# Tuning a minibinder against an acetyltransferase

The target is an acetyltransferase family protein from Hyphomicrobiales. Its binding site combines aromatic side chains, especially tryptophans, with many acidic ones.

Target sequence: MSAKTPDDIAFRPVEPGDLPMLARWVAQPHWQEWWGDPETEVGYIRDMIEGRDHTCSPFLITLDGEPAGYIQAWRVGPHQIPEWTAESPWLLEVPAEAVGVDLSLADAQQLSQGIGSAALRRFANSLVAQGHETIVIDPDPANARAVAAYRKAGFRPVRHLEGRTPGVLIMQFQQDSDLT

Starting minibinder, 94 residues: MTKEERLFRALMMSRGNRKMVSIKLNYIIKRYSEEERKKFMEYFSKKVDDEELDSIIRKIKYKLKSVKDGENSEENKKNLRDLLKLAEELRKER

The predicted pose of the binder on its target:
Amino acid sequence: MSAKTPDDIAFRPVEPGDLPMLARWVAQPHWQEWWGDPETEVGYIRDMIEGRDHTCSPFLITLDGEPAGYIQAWRVGPHQIPEWTAESPWLLEVPAEAVGVDLSLADAQQLSQGIGSAALRRFANSLVAQGHETIVIDPDPANARAVAAYRKAGFRPVRHLEGRTPGVLIMQFQQDSDLT
Amino acid sequence: MTKEERLFRALMMSRGNRKMVSIKLNYIIKRYSEEERKKFMEYFSKKVDDEELDSIIRKIKYKLKSVKDGENSEENKKNLRDLLKLAEELRKER
């Protein structure tokens, strides 16, 4: 009997037809802790999929082919200019080809089941397979649950960057070979 | 390139990344003078269509609702209300 194996987690680009569902996800209480109103947030994603923002790419996380969460990859290099680095100096301390990741799960109960860690690890591995050497995530260090989940996914704090940007802990993906 | 042009390019480059847009709005209300915010909004209004101007108005409105109490919170709210009023006035002129 098959269960929640890693083979059940996949990713696909967000499509225009997904936007109504994403609006409903945004309206959920656990999304509302971090996200704005549904209309505005869907507008952001629409800008990405319609090509008005080339720096950030949105994906759905699927479990057994069913939508289960949202993950996006953003390019660090385009943000290595004074307009951003004045407030986020850590941006200059990672390679221009680095990719940042943000994620959220559709269902609040899935937050406690390790699915977020598994999805994040698989997504990071897919970025490595595409040739990306530096993959980062930037949670609020006060969010102990997120930090623990990202650590479980293989991310580790970049120690020399701690404290440089208030409210941001920079963590970098460590491949299994780097962990002994 | 002028200050408002650089800010506009930065904001529009990342317009699909809600975290980045929020960071830029915070920067504008906390770091720019009243005159600089006015110049930026006038520049922005000239460069974008009605839909994009409506979009930034919605983003400012939402930001105003979410300003947390704390040091300088009343000044930040005032700066947001002033920015919103300017954006709405510019929208009406179109």
């Amino acid at each position: 009997m098959s269960a929640k194996t890693p083979d059940d987690i996949a990713f696909r680009p967000v499509e225009p037809g997904d936007l109504p569902m994403l609006a409903r996800w945004v309206a959920q209480p656990h999304w509302q802790e971090w996200w704005g109103d549904p209309e505005t947030e869907v507008g952001y994603i629409r800008d990405m999929i319609e090509g008005r923002d080339h720096t950030c790419s949105p994906f759905l996380i699927t479990l057994d082919g069913e939508p289960a969460g949202y993950i996006q990859a953003w390019r660090v290099g385009p943000h290595q200019i004074p307009e951003w680095t004045a407030e986020s100096p850590w941006l200059l301390e990672v390679p221009a080809e680095a990719v940042g990741v943000d994620l959220s799960l559709a269902d609040a109960q899935q937050l406690s089941q390790g699915i977020g860690s598994a999805a994040l690890r698989r997504f990071a591995n897919s970025l490595v397979a595409q040739g990306h050497e530096t993959i980062v995530i930037d949670p609020d260090p006060a969010n102990a649950r997120a930090v623990a989940a990202y650590r479980k996914a293989g991310f580790r704090p970049v120690r020399h960057l701690e404290g440089r940007t208030p409210g941001v802990l920079i963590m970098q993906f460590q491949q299994d070979s780097d962990l002994t | 390139m002028t200050k408002e042009e650089r800010l506009f390019r930065a904001l529009m480059m990342s317009r699909g990344n809600r975290k980045m847009v929020s960071i830029k709005l915070n920067y504008i209300i906390k770091r720019y003078s009243e005159e600089e915010r006015k110049k930026f909004m006038e520049y922005f209004s000239k460069k974008v269509d009605d839909e994009e101007l409506d979009s930034i108005i919605r983003k400012i409105k939402y930001k105003l609702k979410s300003v947390k109490d704390g040091e300088n919170s009343e000044e930040n709210k005032k700066n947001l209300r002033d920015l919103l009023k300017l954006a709405e006035e510019l929208r009406k002129e179109r």

Every mutation is in the binder, and each mutant is built from and compared with the template, the best design so far. All structures and binding outcomes here are computed, not measured.

## The central loop and its flanking helices

Problem: What does M13A+G16S do? M13 rests against target T55, P78, H79 and W84, while G16's backbone hydrogen-bonds to target D53.

Solution: Predicted affinity is far lower, and no reliable complex emerges. Lost methionine packing or lost glycine flexibility could be responsible.

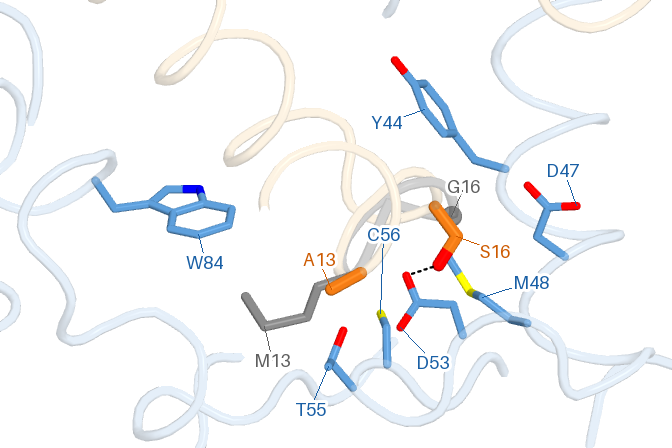
M13A+G16S near target D53, T55 and W84, with old side chains gray, new ones orange and target residues blue. In every panel, a dashed line is a polar contact in that particular model; a bond that most other predictions lack is treated as absent in the text.

Problem: N17 touches target D53 and C56, and K24 contacts target W84 and the E83 backbone. How does N17L+K24Q fare?

Solution: It scores far below the template. Its placement is uncertain, so contacts cannot explain why.

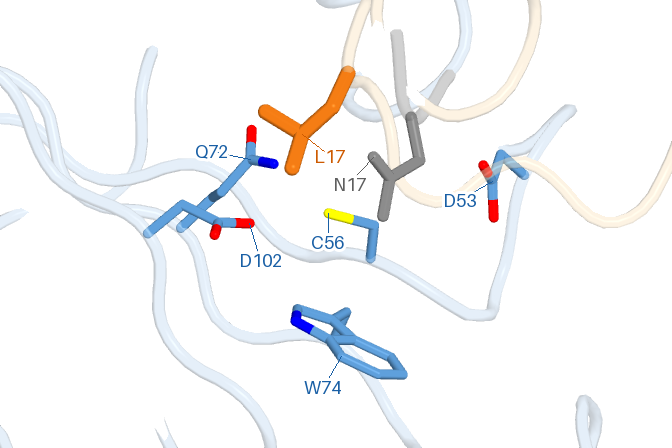
N17L, overlaid on the template's pose, near target D53 and C56.

Problem: Y27 leans on target E87, while Y62 meets target G36 and the W35 backbone. What follows from Y27H+Y62R?

Solution: The modelled interaction gets much weaker, with no dependable pose. Either tyrosine's broad ring may supply important packing.

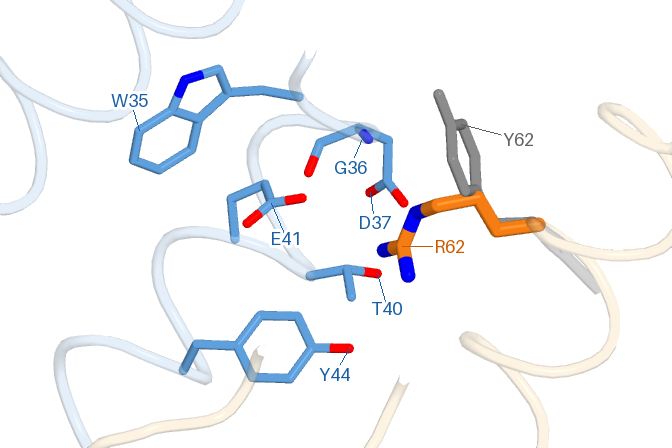
Y62R, overlaid on the template's pose, near target W35 and G36.

Problem: What about A10V+Y27A, where A10 sits against target E83 and W84, and Y27 against target E87?

Solution: This mutant scores far lower and cannot be placed reliably. Valine may crowd the first helix, or alanine may leave a gap.

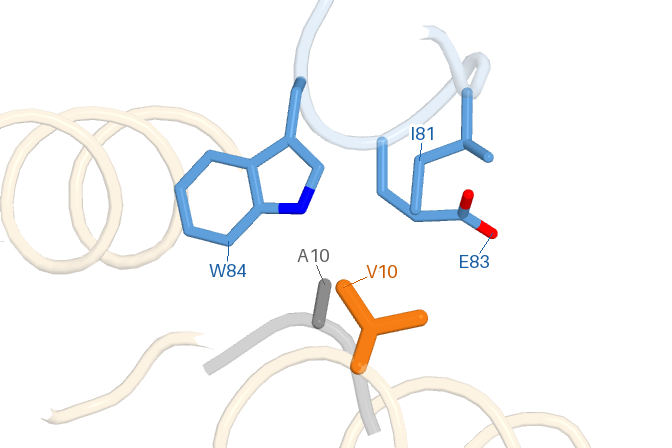
A10V beside target I81, E83 and W84.

Problem: R15 contacts target D47, R52 and D53. R18 forms a salt bridge with target E41 amid W34, W35 and Y44. What does R15A+R18D change?

Solution: Predicted affinity falls sharply, leaving no trustworthy pose. Removing positive charges and adding a negative one probably suits this acidic surface poorly.

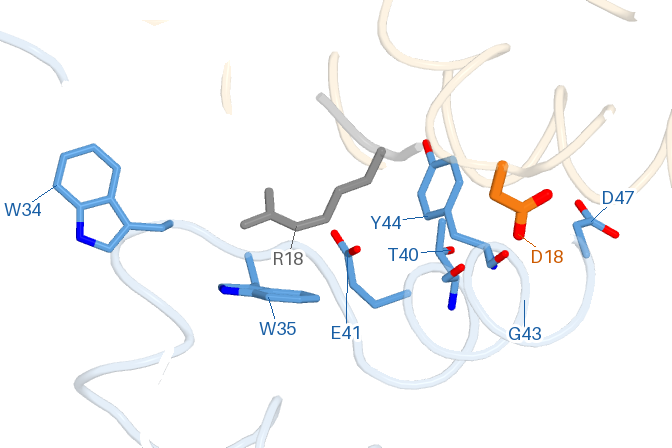
R18D, overlaid on the template's pose, among target W35, E41 and Y44.

## Around the target's aromatic residues

Problem: S14 hydrogen-bonds to target H79, K24 to the target's E83 backbone, and both touch target W84. How does S14A+K24G compare?

Solution: It scores above the template and replaces it. A14 and G24 only graze the target, but binder L7 and L11 now reach target W84, while some packing on E83 and H79 is lost. Smaller side chains may let the first helix settle against the tryptophan, though neither mutation is tested alone.

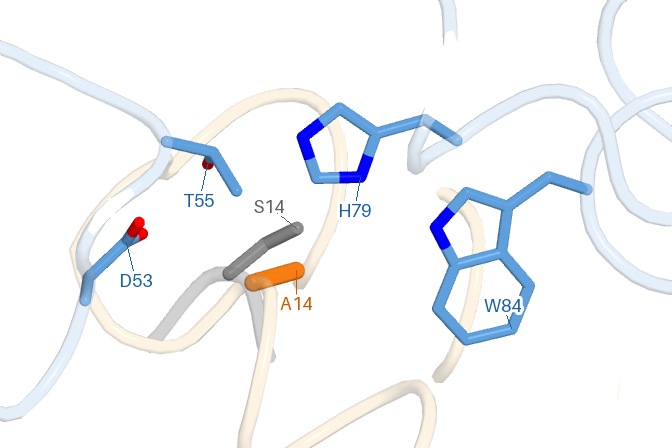
S14A near target D53, H79 and W84.

Problem: M20 nestles among target W74, H79, W84 and L91, and N26 touches target E87. What comes of M20T+N26R?

Solution: The modelled interaction weakens greatly, and the binder shifts. R26 gains a salt bridge to target E87, but T20 merely brushes W84. Threonine is probably too short for this largely aromatic pocket.

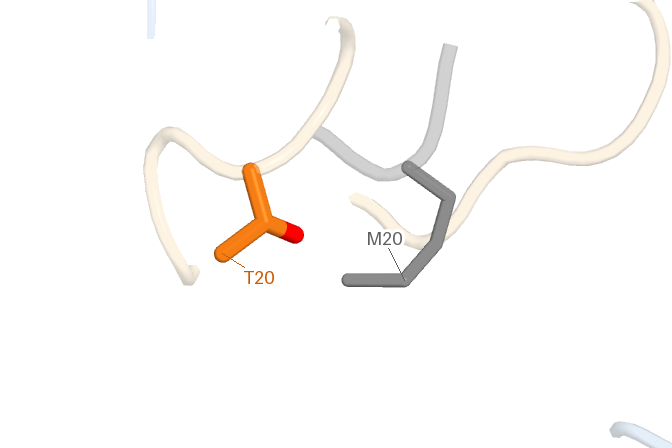
M20T, with the old binder overlaid on the new pose.

Problem: A14 skims target D53, H79 and W84, while R18 pairs with target E41 and lies against Y44. Where does A14V+R18W land?

Solution: Far below the template, without a credible pose. Tryptophan cannot keep arginine's salt bridge, a plausible cause, although valine may contribute.

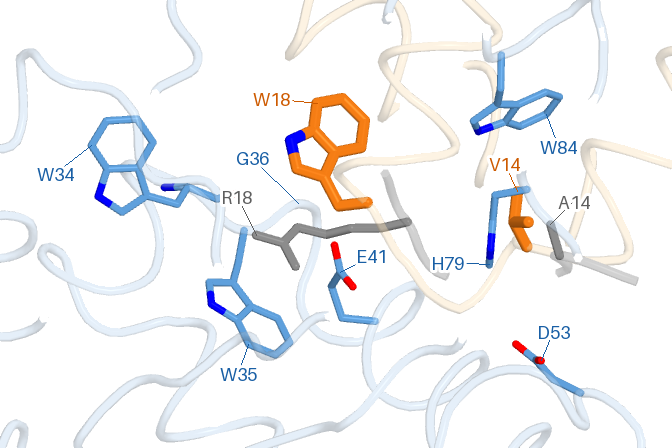
A14V+R18W with target W35, E41, H79 and W84.

Problem: R6 forms a salt bridge with target E83, and L11 covers target W84. What is the effect of R6F+L11K?

Solution: Predicted affinity is much lower, and the binding geometry is unresolved. The pair probably mismatches both spots, putting a nonpolar ring beside an acid and a charge where leucine packed.

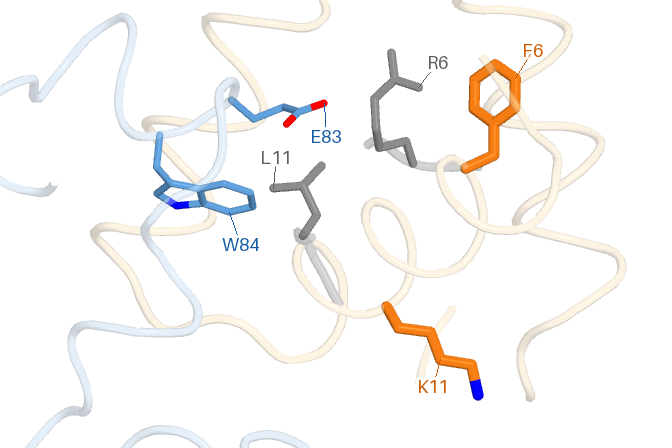
R6F+L11K beside target E83 and W84.

## The acidic patches at target D53 and E87

Problem: G16's backbone bonds to target D53, while R31 contacts target A86 and pairs with E87. How does G16S+R31N do?

Solution: It scores far below the template. S16 adds contacts with target M48 and D53, but binder N17 loses its backbone bond to D53, and N31 offers target E87 only a hydrogen bond. Both mutants containing G16S fall steeply, suggesting that the loop's shape depends on glycine.

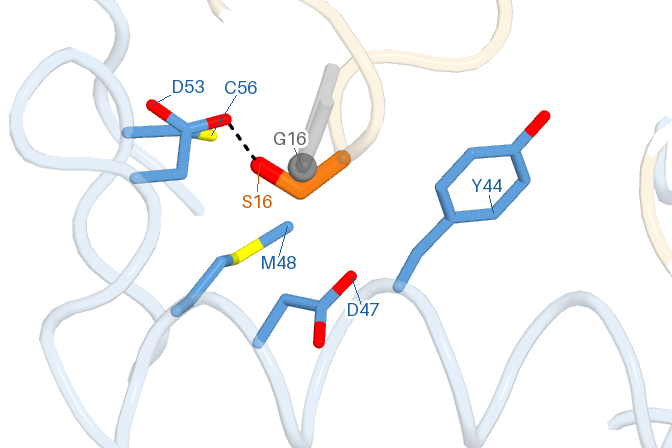
G16S near target M48 and D53.

Problem: Y27 now lies across target E83, A86 and E87, and R58 pairs with target E39. What happens with Y27H+R58N?

Solution: Predicted affinity is about the same, so the template stays. H27 hydrogen-bonds to target E87 and the E83 backbone, perhaps offsetting salt bridges lost at binder positions 58 and 30. Histidine's tolerance here points to Y62R in the earlier drop, although the template differs.

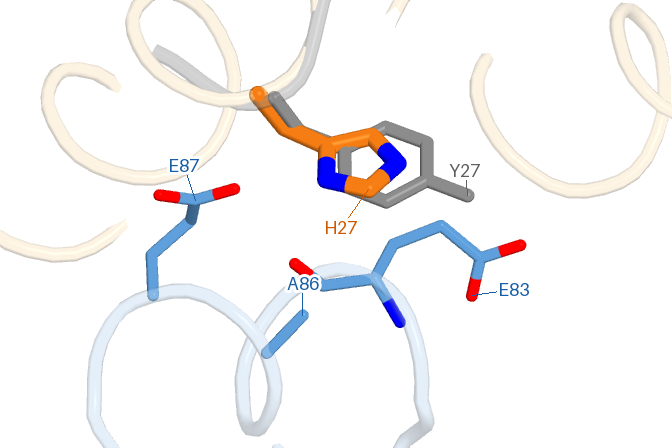
Y27H beside target E83, A86 and E87.

Problem: N26 touches target E87, and K30 forms a salt bridge with it. What does N26S+K30R bring?

Solution: The modelled interaction gets stronger, making this the template. S26 and R30 keep the same kinds of contact, and binder R6 adds packing against target E83. Arginine's broad charged group may engage the glutamate better, but the contacts do not settle it.

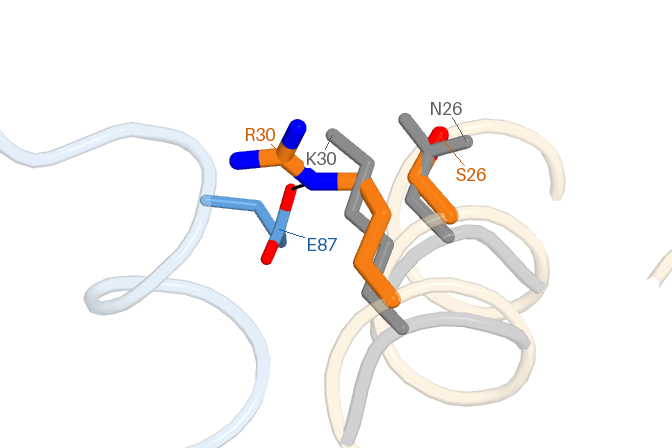
N26S+K30R next to target E87.

Problem: A14 lightly touches target D53, H79 and W84, while R31 bonds to the target's A86 backbone and E87. How does A14V+R31N score?

Solution: About level with the template, which is kept. V14 fits against target H79 and W84, and N31 trades the E87 salt bridge for a hydrogen bond. Unless these effects cancel, R18W and G16S look like the main causes of their respective earlier drops.

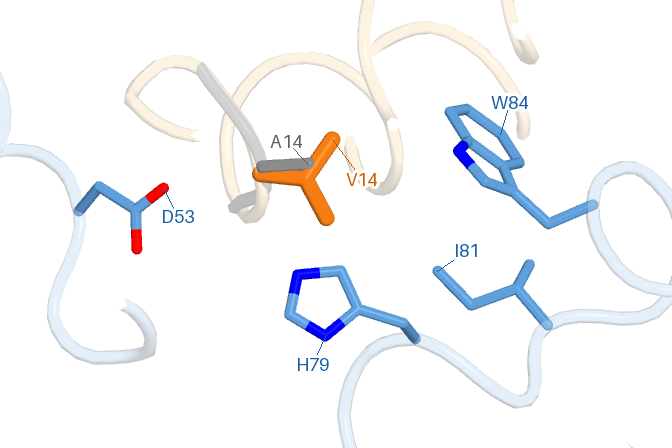
A14V near target H79 and W84.

## Along the binder's second helix

Problem: V21 rests on target Y44, and G24 scarcely reaches target W84. What results from V21E+G24M?

Solution: Predicted affinity is lower. E21 hydrogen-bonds to target Y44 and M24 meets target E83 and W84, but binder L7 and L11 lose that tryptophan. Methionine may displace them, and glutamate may be unwelcome on an acidic site.

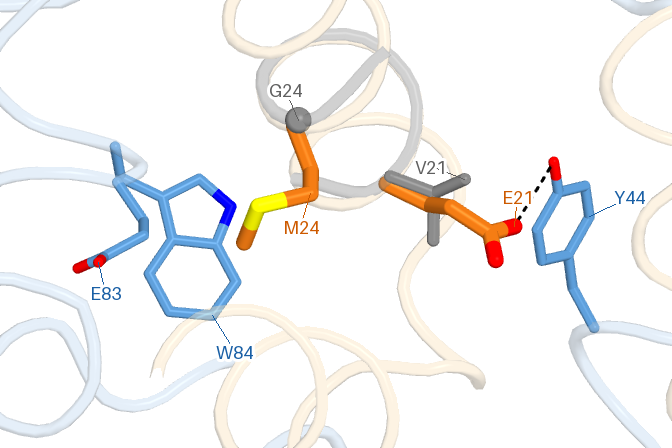
V21E+G24M with target Y44, E83 and W84.

Problem: Neither I28 nor Y32 consistently touches the target. What does I28L+Y32F do?

Solution: It scores above the template and is carried forward. L28 and F32 make no lasting target contact either, and binder R6 and L7 lose some packing. The contacts do not explain the gain, which might arise within the binder's own fold.

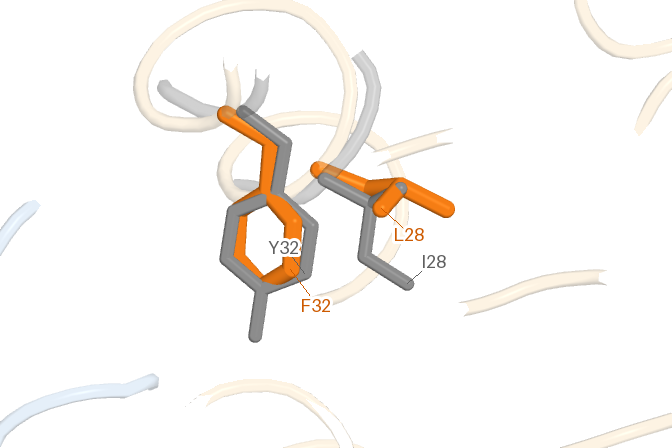
I28L+Y32F in the binder.

## The whole interface

The best design combines S14A+K24G, N26S+K30R and I28L+Y32F. It scores far above the start, with a confidently predicted interface.

Final sequence: MTKEERLFRALMMARGNRKMVSIGLSYLIRRFSEEERKKFMEYFSKKVDDEELDSIIRKIKYKLKSVKDGENSEENKKNLRDLLKLAEELRKER

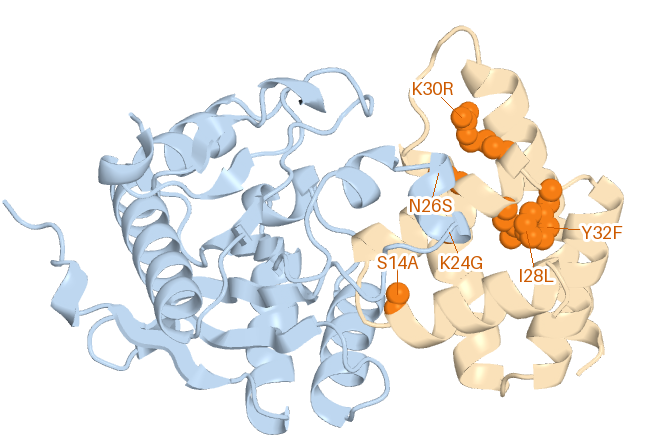
The final complex, with the target pale blue, the binder pale orange and changed side chains as orange spheres.

The predictions favor a nonpolar center: a long side chain like M20 among target W74, H79, W84 and L91, supported by binder A10, L11, M13 and I23. Binder position 14 accommodates alanine or valine, and position 24 does best with glycine among the combinations tried.

Around that center, they favor positive binder residues facing target acids: R6 with E83, R18 with E41, K19 with D102 and D138, and R30 with E87. Salt bridges from binder R31 and R58 appear more negotiable. Glycine at binder position 16 suits the loop beside target D53, and rings at binder positions 27 and 62 seem worth keeping.

Since the mutations come in pairs, single-residue lessons remain inferences. Still, the predictions argue against shortening binder M20, replacing G16, removing R18's positive charge or putting charges at nonpolar L11 and V21. Added bulk near target W84 also deserves caution, because new contacts there can come at the expense of existing ones.